# Design review of a minibinder against HuvX

The target is the heme utilization protein HuvX from Gammaproteobacteria.

Target sequence: MSEIDTVLPGDAAQTLLKTIADWGDMMTIIQHGGSVFEFKGPFPKGEVGHGFYNLIPAGAGFQGHLDLSKVHEIRFQDTPRGGRESYAFVFCNQQDDVIFKVFLGRDREGQLFANQVEAFKKIKNAGIEFLGNTGADA

Starting binder sequence: SGPVKEMREFFLELVKENPEMKPEKTRIEVLEFWAEFYGGPYAALSEEDKRAYRDLMAEMRRYAREWRRRHQ

Modelled complex:
């Protein structure tokens, strides 16, 4: 991957997901078959097993089994939406289809968490290995 | 302004800028915007915002019908 490329390679997915699991409130969005699934809250912790990255929520709700081998690249979506700042990690397959997105979280007033935005920008500019220990409490 | 007003403004700009976008994709993009910026349950909306939400869904359905008519 070239240094001017604003994407992460797919093999960074596990590290990224483990990293953002410590960031606090986020918004995970899955579009499938004309439906939109929304999971507000911390991105779950996960563990590798049986060929999947297995999501382990702290409570009821967001469970899943992610085949990370299907992630070809991870894009940084940071173009404003509706005139407002918006940031998401976009997980894409080899066919350039979006598998799912993880948007940075917002507080009760709708404001982004500054530490999450800072961490997002650092990962975009320097790569995931640089920010593996960055905690973003929500 | 309320989250549904912002959702409607996003819808109107999206279709203005993307007149050839299929209505199914337009609806998904609007719902994604809703999820990102509001992120809360429909049941927690005020009664005024619930009405605005229903009106927006109807407006989007009307747009979808008009779009399909234009592309016959």
């Amino acid at each position: 991957m070239s240094e001017i490329d604003t994407v992460l390679p797919g093999d960074a997915a596990q590290t990224l997901l483990k990293t953002i699991a410590d960031w606090g409130d986020m918004m995970t969005i899955i579009q499938h078959g004309g439906s939109v699934f929304e999971f507000k809250g911390p991105f779950p912790k996960g563990e590798v097993g049986h060929g999947f990255y297995n999501l382990i929520p702290a409570g009821a709700g967001f469970q899943g089994h992610l085949d990370l081998s299907k992630v070809h690249e991870i894009r940084f979506q940071d173009t404003p939406r509706g005139g407002r700042e918006s940031y998401a990690f976009v997980f894409c397959n080899q066919q350039d289809d979006v598998i799912f997105k993880v948007f940075l979280g917002r507080d009760r007033e709708g404001q982004l968490f500054a530490n999450q935005v800072e961490a997002f920008k650092k990962i975009k500019n320097a790569g995931i290995e640089f920010l593996g220990n960055t905690g973003a409490d929500a | 302004s309320g989250p549904v007003k912002e959702m409607r403004e996003f819808f109107l700009e999206l279709v203005k800028e993307n007149p050839e976008m299929k209505p199914e994709k337009t609806r998904i993009e609007v719902l994604e915007f809703w999820a990102e910026f509001y992120g809360g349950p429909y049941a927690a909306l005020s009664e005024e915002d619930k009405r605005a939400y229903r009106d927006l869904m109807a407006e989007m359905r009307r747009y979808a019908r008009e779009w399909r008519r234009r592309h016959q």

All structures and binding outcomes here are computed predictions, and none has been tested by experiment.

1. Glu32→Asp + Glu36→His altered two acidic residues on the binder's second helix. Glu32 had formed salt bridges with target Arg81 and Lys101, hydrogen-bonded to Gln31 and rested against Ile29 and Phe103. Glu36 had paired with target Arg81 and Arg106 and also contacted Ser86 and Phe103. Predicted affinity was much lower, and the starting design remained the baseline. The variant had no reliable bound structure. Shortening one acid and removing the other probably left this basic patch poorly matched, though their effects could not be separated.

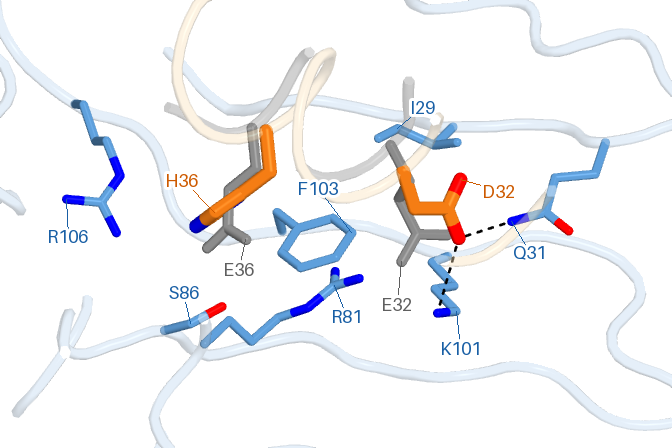
Glu32→Asp + Glu36→His near target Arg81, Lys101 and Arg106, with old side chains in gray, new ones in orange and target residues in blue. Throughout, dashed lines are the polar contacts of just the one model drawn; the description keeps to bonds found in a majority of the models.

2. Glu32→Phe put an aromatic ring in place of the acid that bridged target Arg81 and Lys101. The modelled interaction got weaker, and the baseline stood. The binder could not be placed with confidence. Although target Ile29 and Phe103 offered hydrophobic surface, a ring apparently could not replace the charge pairing and hydrogen bonding.

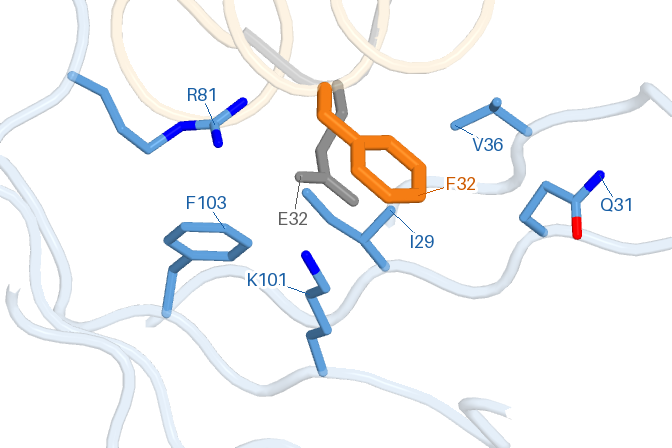
Glu32→Phe among target Ile29, Arg81, Lys101 and Phe103.

3. Glu32→Gln + Phe33→Met + Glu36→Gly neutralized both acids facing the target's basic patch and replaced a ring that had only grazed target Arg81 and Gly82. The result was a large predicted loss, and the variant was dropped. Its binding geometry was uncertain. Lost salt bridges were the likely cause, and glycine may also have loosened the helix.

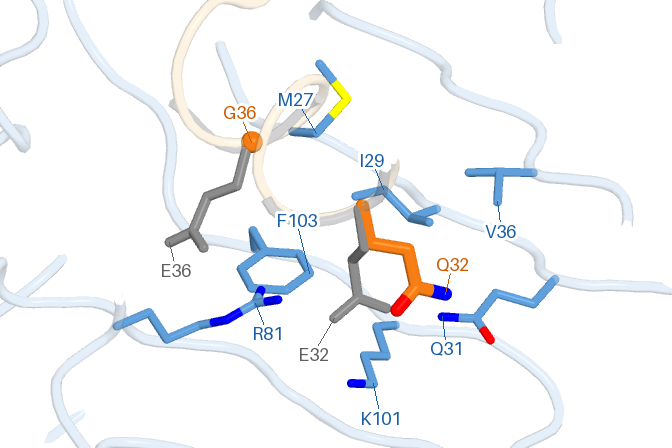
Glu32→Gln + Glu36→Gly, superimposed on the earlier design's pose, near target Arg81, Lys101 and Phe103.

4. Phe10→Tyr + Glu36→Asp added a hydroxyl to a first-helix ring that skimmed target Arg81 and Gly82, and shortened the acid lying between target Arg81 and Arg106. The pair was predicted to strengthen binding and entered the baseline. Tyr10 remained a marginal contact. Asp36 gave up Arg81 but kept Ser86, Phe103 and the Arg106 salt bridge, and its backbone now hydrogen-bonded to Arg106. The shorter acid may have seated the helix well, but neither substitution could be credited alone.

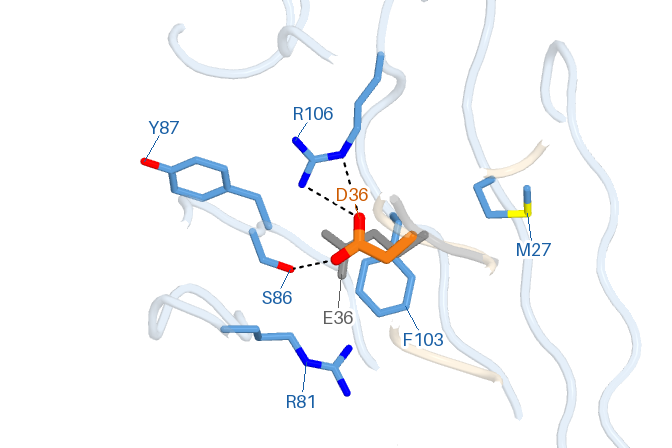
Glu36→Asp near target Arg81, Ser86, Phe103 and Arg106.

5. Trp34→Phe + Asp36→Glu + Tyr63→His restored the longer acid opposite target Arg106 and changed two aromatic residues. Trp34 had brushed target Glu38, while Tyr63, on the third helix, had no persistent target contact. The combination was predicted to be tolerated, with no clear gain, so the baseline was kept. Glu36 regained the Arg81 salt bridge, neither Phe34 nor His63 engaged the target, and binder Arg27 lost its hydrogen bond to the target's Gly34 backbone. Either acid seemed workable at position 36.

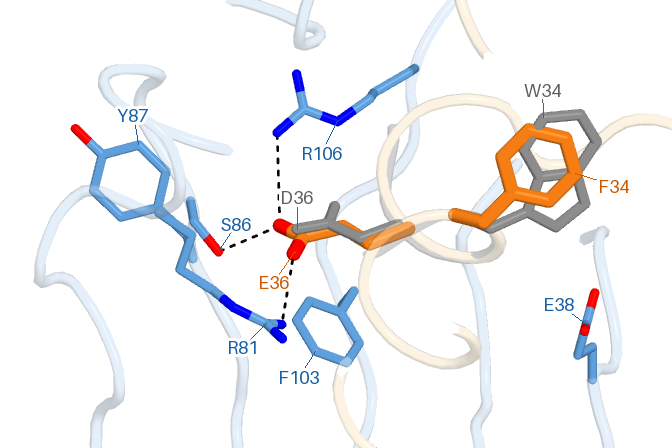
Asp36→Glu + Trp34→Phe near target Glu38, Arg81 and Arg106.

6. Glu6→Asp shortened the first-helix acid paired with target Arg84. Predicted affinity was essentially unchanged, and the substitution was not adopted. Asp6 made the same salt bridge, suggesting that this arginine, on a target loop, could accommodate either length.

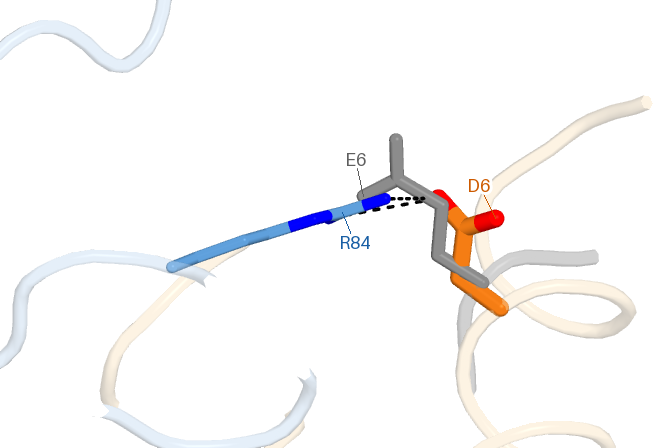
Glu6→Asp beside target Arg84.

7. Ala35→Pro replaced a small second-helix residue nestled against target Ile29 and Glu38. It was predicted to be severely damaging and was discarded. No dependable complex emerged. Proline lacks the amide hydrogen needed for helical hydrogen bonding, so it probably distorted the helix right beside Asp36.

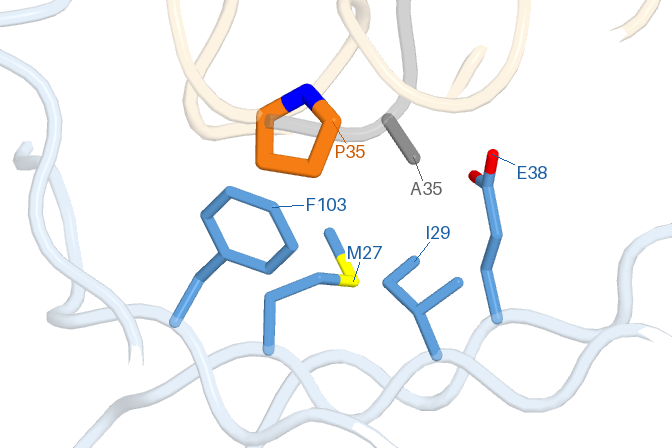
Ala35→Pro near target Met27, Ile29 and Glu38.

8. Arg27→Leu + Ile28→Tyr + Ala35→Lys changed three residues facing the target's strands and an adjoining loop. Arg27 had hydrogen-bonded to the target's Gly34 backbone, Ile28 had lain against target Gln31, Gly34 and Val36, and Ala35 against target Ile29 and Glu38. Predicted affinity was lower, leaving the baseline in place. Leu27 made no lasting contact, Tyr28 no longer touched Gly34, and Lys35 gained a salt bridge with Glu38 but left Ile29. Binder Leu31 also came off target Val36. The bulkier residues may have cost more in fit than the new charge pair returned.

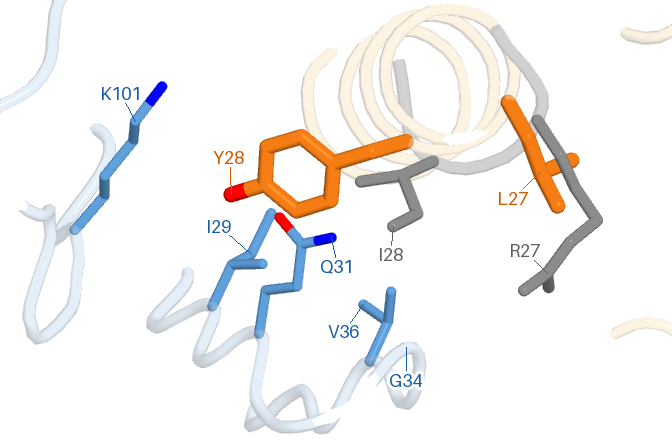
Ile28→Tyr + Arg27→Leu near target Gln31, Gly34 and Val36.

9. Phe33→Tyr + Asp36→Trp modified the ring resting on target Arg81 and replaced the acid bound to target Ser86 and Arg106. The modelled interaction got far weaker, and neither substitution was kept. The binder's placement became uncertain. Tryptophan, large and uncharged in a site that had held an acid, was the likelier culprit, but it was not tested alone.

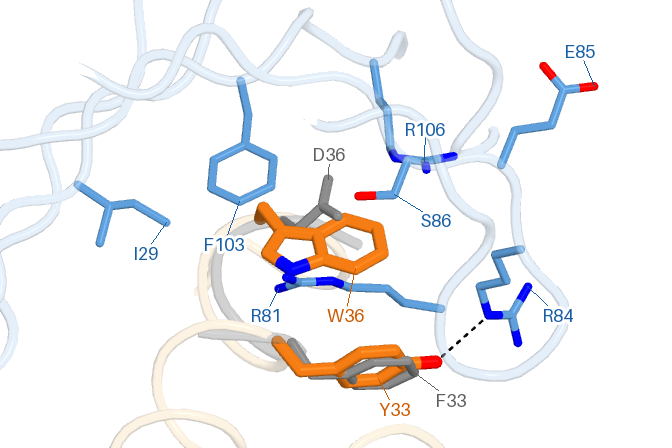
Asp36→Trp + Phe33→Tyr near target Arg81, Ser86 and Arg106.

10. Leu31→Ile + Phe37→Gln + Ala44→Gly changed a residue touching target Val36, a ring lying among target Arg81, Arg84 and Arg106, and a loop residue without steady target contact. This brought a predicted gain and became the baseline. Ile31 stayed on Val36, Gly44 remained uninvolved, and Gln37 leaned on Arg84 while hydrogen-bonding to the target's Glu85 backbone. Binder Glu29 gained a hydrogen bond to target Gln31, while binder Arg27 lost its bond to target Gly34. An amide plausibly suited the polar loop better than a ring, though its contribution was not isolated.

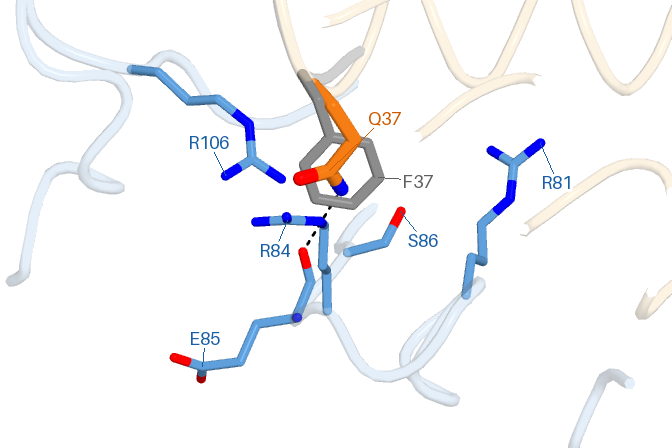
Phe37→Gln near target Arg81, Arg84, Glu85 and Arg106.

11. Glu6→Gln + Tyr10→Val + Gln37→Leu altered three contacts with one target loop: Glu6's salt bridge to Arg84, Tyr10's packing against Arg81 and Gln37's hydrogen bond to the Glu85 backbone. Predicted affinity fell sharply, and the variant was set aside. Gln6 only grazed Arg84, Val10 only grazed Gly82, and Leu37 touched Arg84 without the hydrogen bond. Binder Glu29 also lost its bond to target Gln31. Together the substitutions probably loosened the hold on this loop.

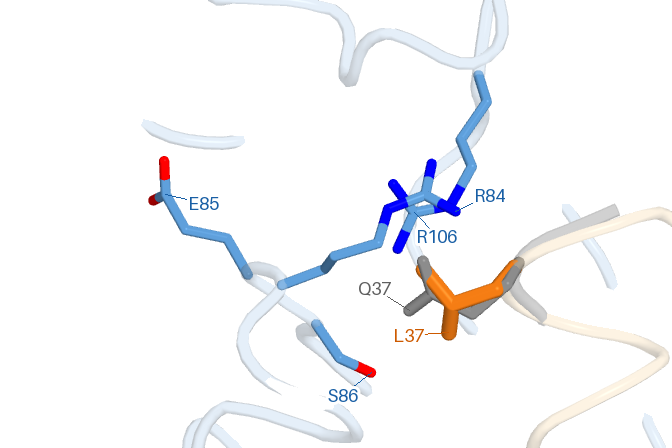
Gln37→Leu near target Arg84, Glu85, Ser86 and Arg106.

12. Glu32→Lys reversed the charge of the residue paired with target Arg81 and Lys101. It was predicted to weaken binding greatly, so Glu32 stayed. No trustworthy binding arrangement was found. Repulsion from both basic residues was the likely explanation, supporting the view that this site needed an acid.

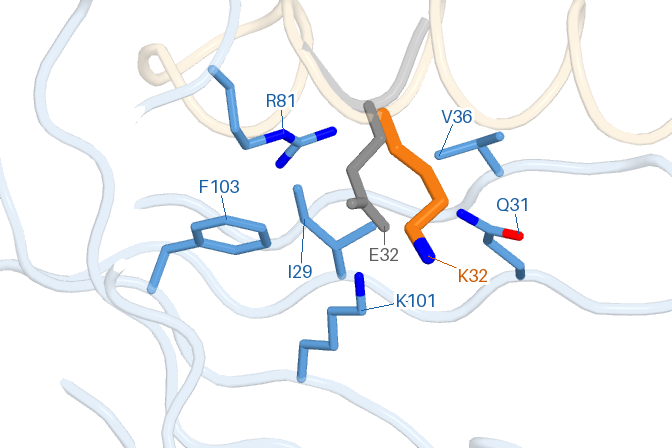
Glu32→Lys, superimposed on the earlier design's pose, near target Gln31, Arg81 and Lys101.

13. Phe33→Leu removed a ring that by now lay against both target Arg81 and Arg84. The outcome was a predicted loss, and the baseline retained Phe33. Leu33 reached only Arg81. Binder Gln37 exchanged its hydrogen bond to the target's Glu85 backbone for bonds to the Arg81 backbone and to Arg106. The broad aromatic face probably supported the arginines better than leucine could.

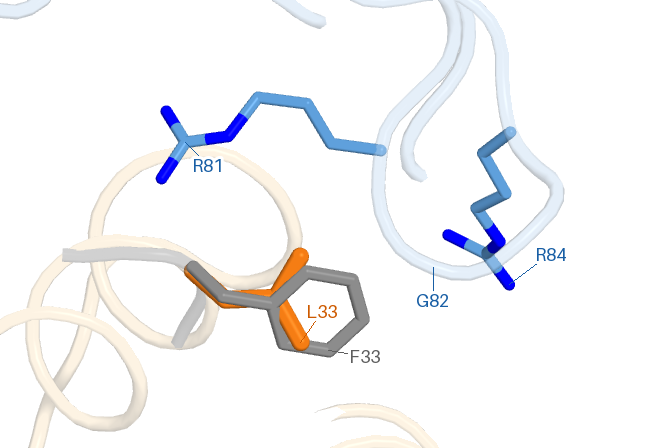
Phe33→Leu beside target Arg81, Gly82 and Arg84.

14. Glu29→Asn + Ile31→Val + Ala35→Gly shrank three second-helix residues. Glu29 had bonded to target Gln31 and Arg81, Ile31 had touched target Val36, and Ala35 target Glu38. The set was predicted to be strongly damaging and was not carried forward. Val31 kept its contact, but Asn29 lost both the hydrogen bond and the salt bridge, and Gly35 only skimmed target Met27, Ile29 and Glu38. Lost charge pairing, looser packing and a less stable helix could each have contributed.

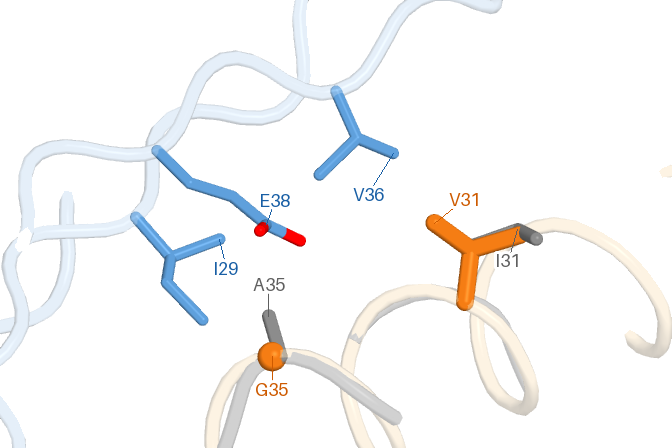
Ala35→Gly + Ile31→Val near target Ile29, Val36 and Glu38.

15. Glu13→Ala + Ile28→Trp + Glu32→Gln trimmed a residue at the edge of target Gly82 and Gly83, enlarged the one against target Gln31, Gly34 and Val36, and neutralized the partner of target Arg81 and Lys101. Predicted affinity was far lower, and the baseline held. The complex could not be modelled reliably. The missing charge at position 32 fitted the earlier losses, although crowding by Trp28 may have added to it.

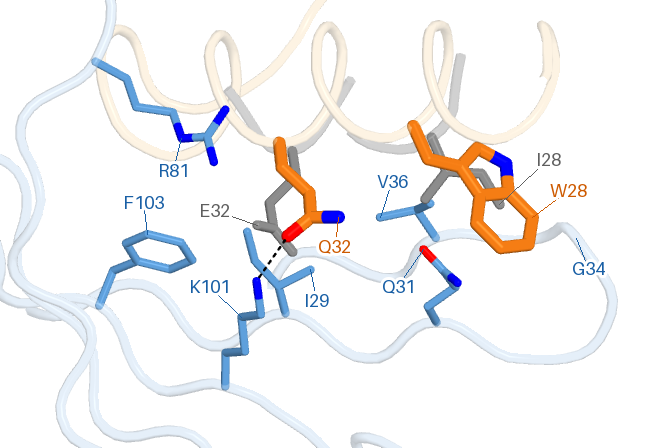
Glu32→Gln + Ile28→Trp near target Gly34, Val36, Arg81 and Lys101.

16. Glu6→Asp + Pro41→Asp + Asp55→Asn shortened the acid that touched and paired with target Arg84, and changed a loop residue and a third-helix residue, neither in steady contact with the target. The modelled interaction got stronger, and all three joined the baseline. Asp6 kept the salt bridge, while Asp41 and Asn55 did not engage the target. The contacts did not explain the gain, particularly as Glu6→Asp alone had made no clear difference on an earlier baseline.

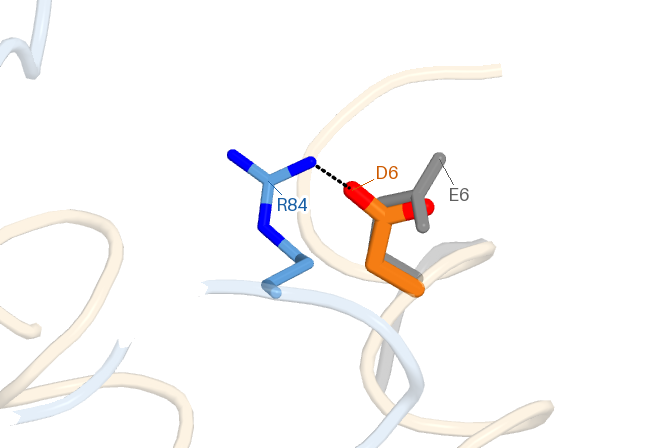
Glu6→Asp next to target Arg84.

17. Ile28→Asn placed a small polar side chain where isoleucine had lain against target Gln31, Gly34 and Val36. The substitution was predicted to be advantageous and was adopted into the baseline. Asn28 hydrogen-bonded to the Gly34 backbone and still touched Val36. Binder Arg27 recovered its own bond to that backbone, and binder Ala35 now met target Met27. A compact amide probably complemented the exposed loop backbone and let the helix settle against the strands.

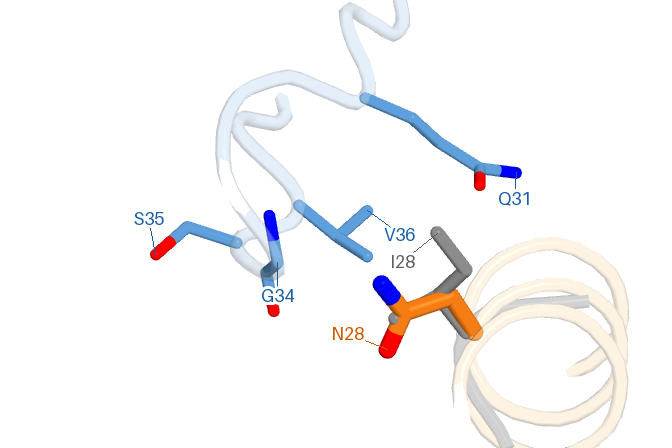
Ile28→Asn near target Gln31, Gly34, Ser35 and Val36.

18. Arg27→Gln + Asn28→Arg + Asp36→Glu replaced both residues bonded to the target's Gly34 backbone and lengthened the acid paired with target Arg106. The variant was predicted to weaken binding and was not retained. Gln27 had no stable contact, while Arg28 lay across target Gln31, Gly34 and Val36 and hydrogen-bonded to Gln31 instead of Gly34. Glu36 reached target Arg81, but binder Glu29 lost its salt bridge there, and binder Ala35 left target Met27. Since Glu36 had been tolerated in variant 5, the changes at positions 27 and 28 were the likelier cause.

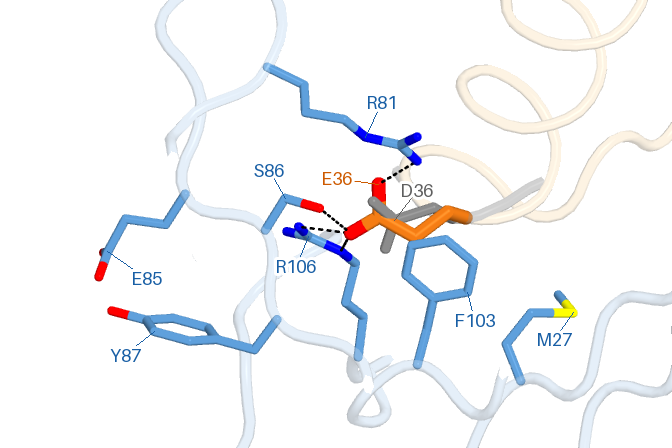
Asp36→Glu near target Arg81, Ser86, Phe103 and Arg106.

Variant 17 was the best design overall, with a confidently modelled interface and much higher predicted affinity than the starting binder. It carried Glu6→Asp + Phe10→Tyr + Ile28→Asn + Leu31→Ile + Glu36→Asp + Phe37→Gln + Pro41→Asp + Ala44→Gly + Asp55→Asn.

Final binder sequence: SGPVKDMREYFLELVKENPEMKPEKTRNEVIEFWADQYGGDYAGLSEEDKRAYRNLMAEMRRYAREWRRRHQ

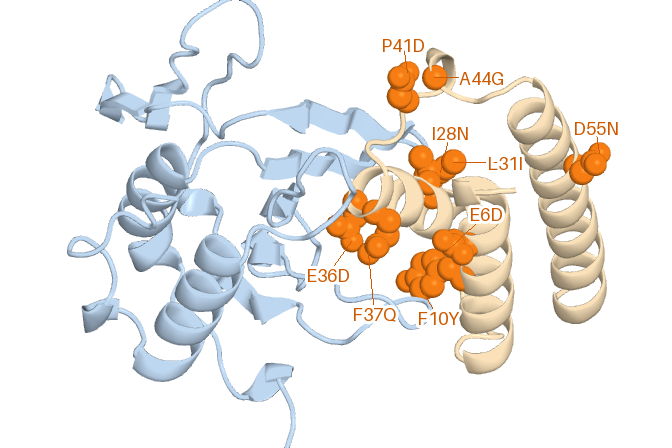
The final complex, with the target in pale blue, the binder in pale orange and side chains that differ from the start as orange spheres.

The predictions favored a binder whose second helix presented acids to the target's basic patch. Binder Glu32, paired with target Arg81 and Lys101, was the clearest requirement, since every variant that replaced it lost a reliable bound structure. Position 36 suited Asp or Glu opposite target Arg106, and position 6 either acid opposite target Arg84. Binder Glu29 added bonds to target Arg81 and Gln31. Along the target's arginine-rich loop, the models preferred Phe over Leu at binder position 33, with Tyr10 and Gln37 providing packing and hydrogen bonds, although those two were only tested in combinations.

On the strand side, the predictions favored a small amide at binder position 28, joining Arg27 on the target's Gly34 backbone, along with Leu or Ile at position 31 against target Val36 and a compact Ala35. They argued most directly against a basic or aromatic residue at position 32 and proline at 35. Uncharged residues at 36, bulky ones at 28, and glycine or lysine at 35 appeared only in combinations with lower predicted affinity, so the case for avoiding them was less certain.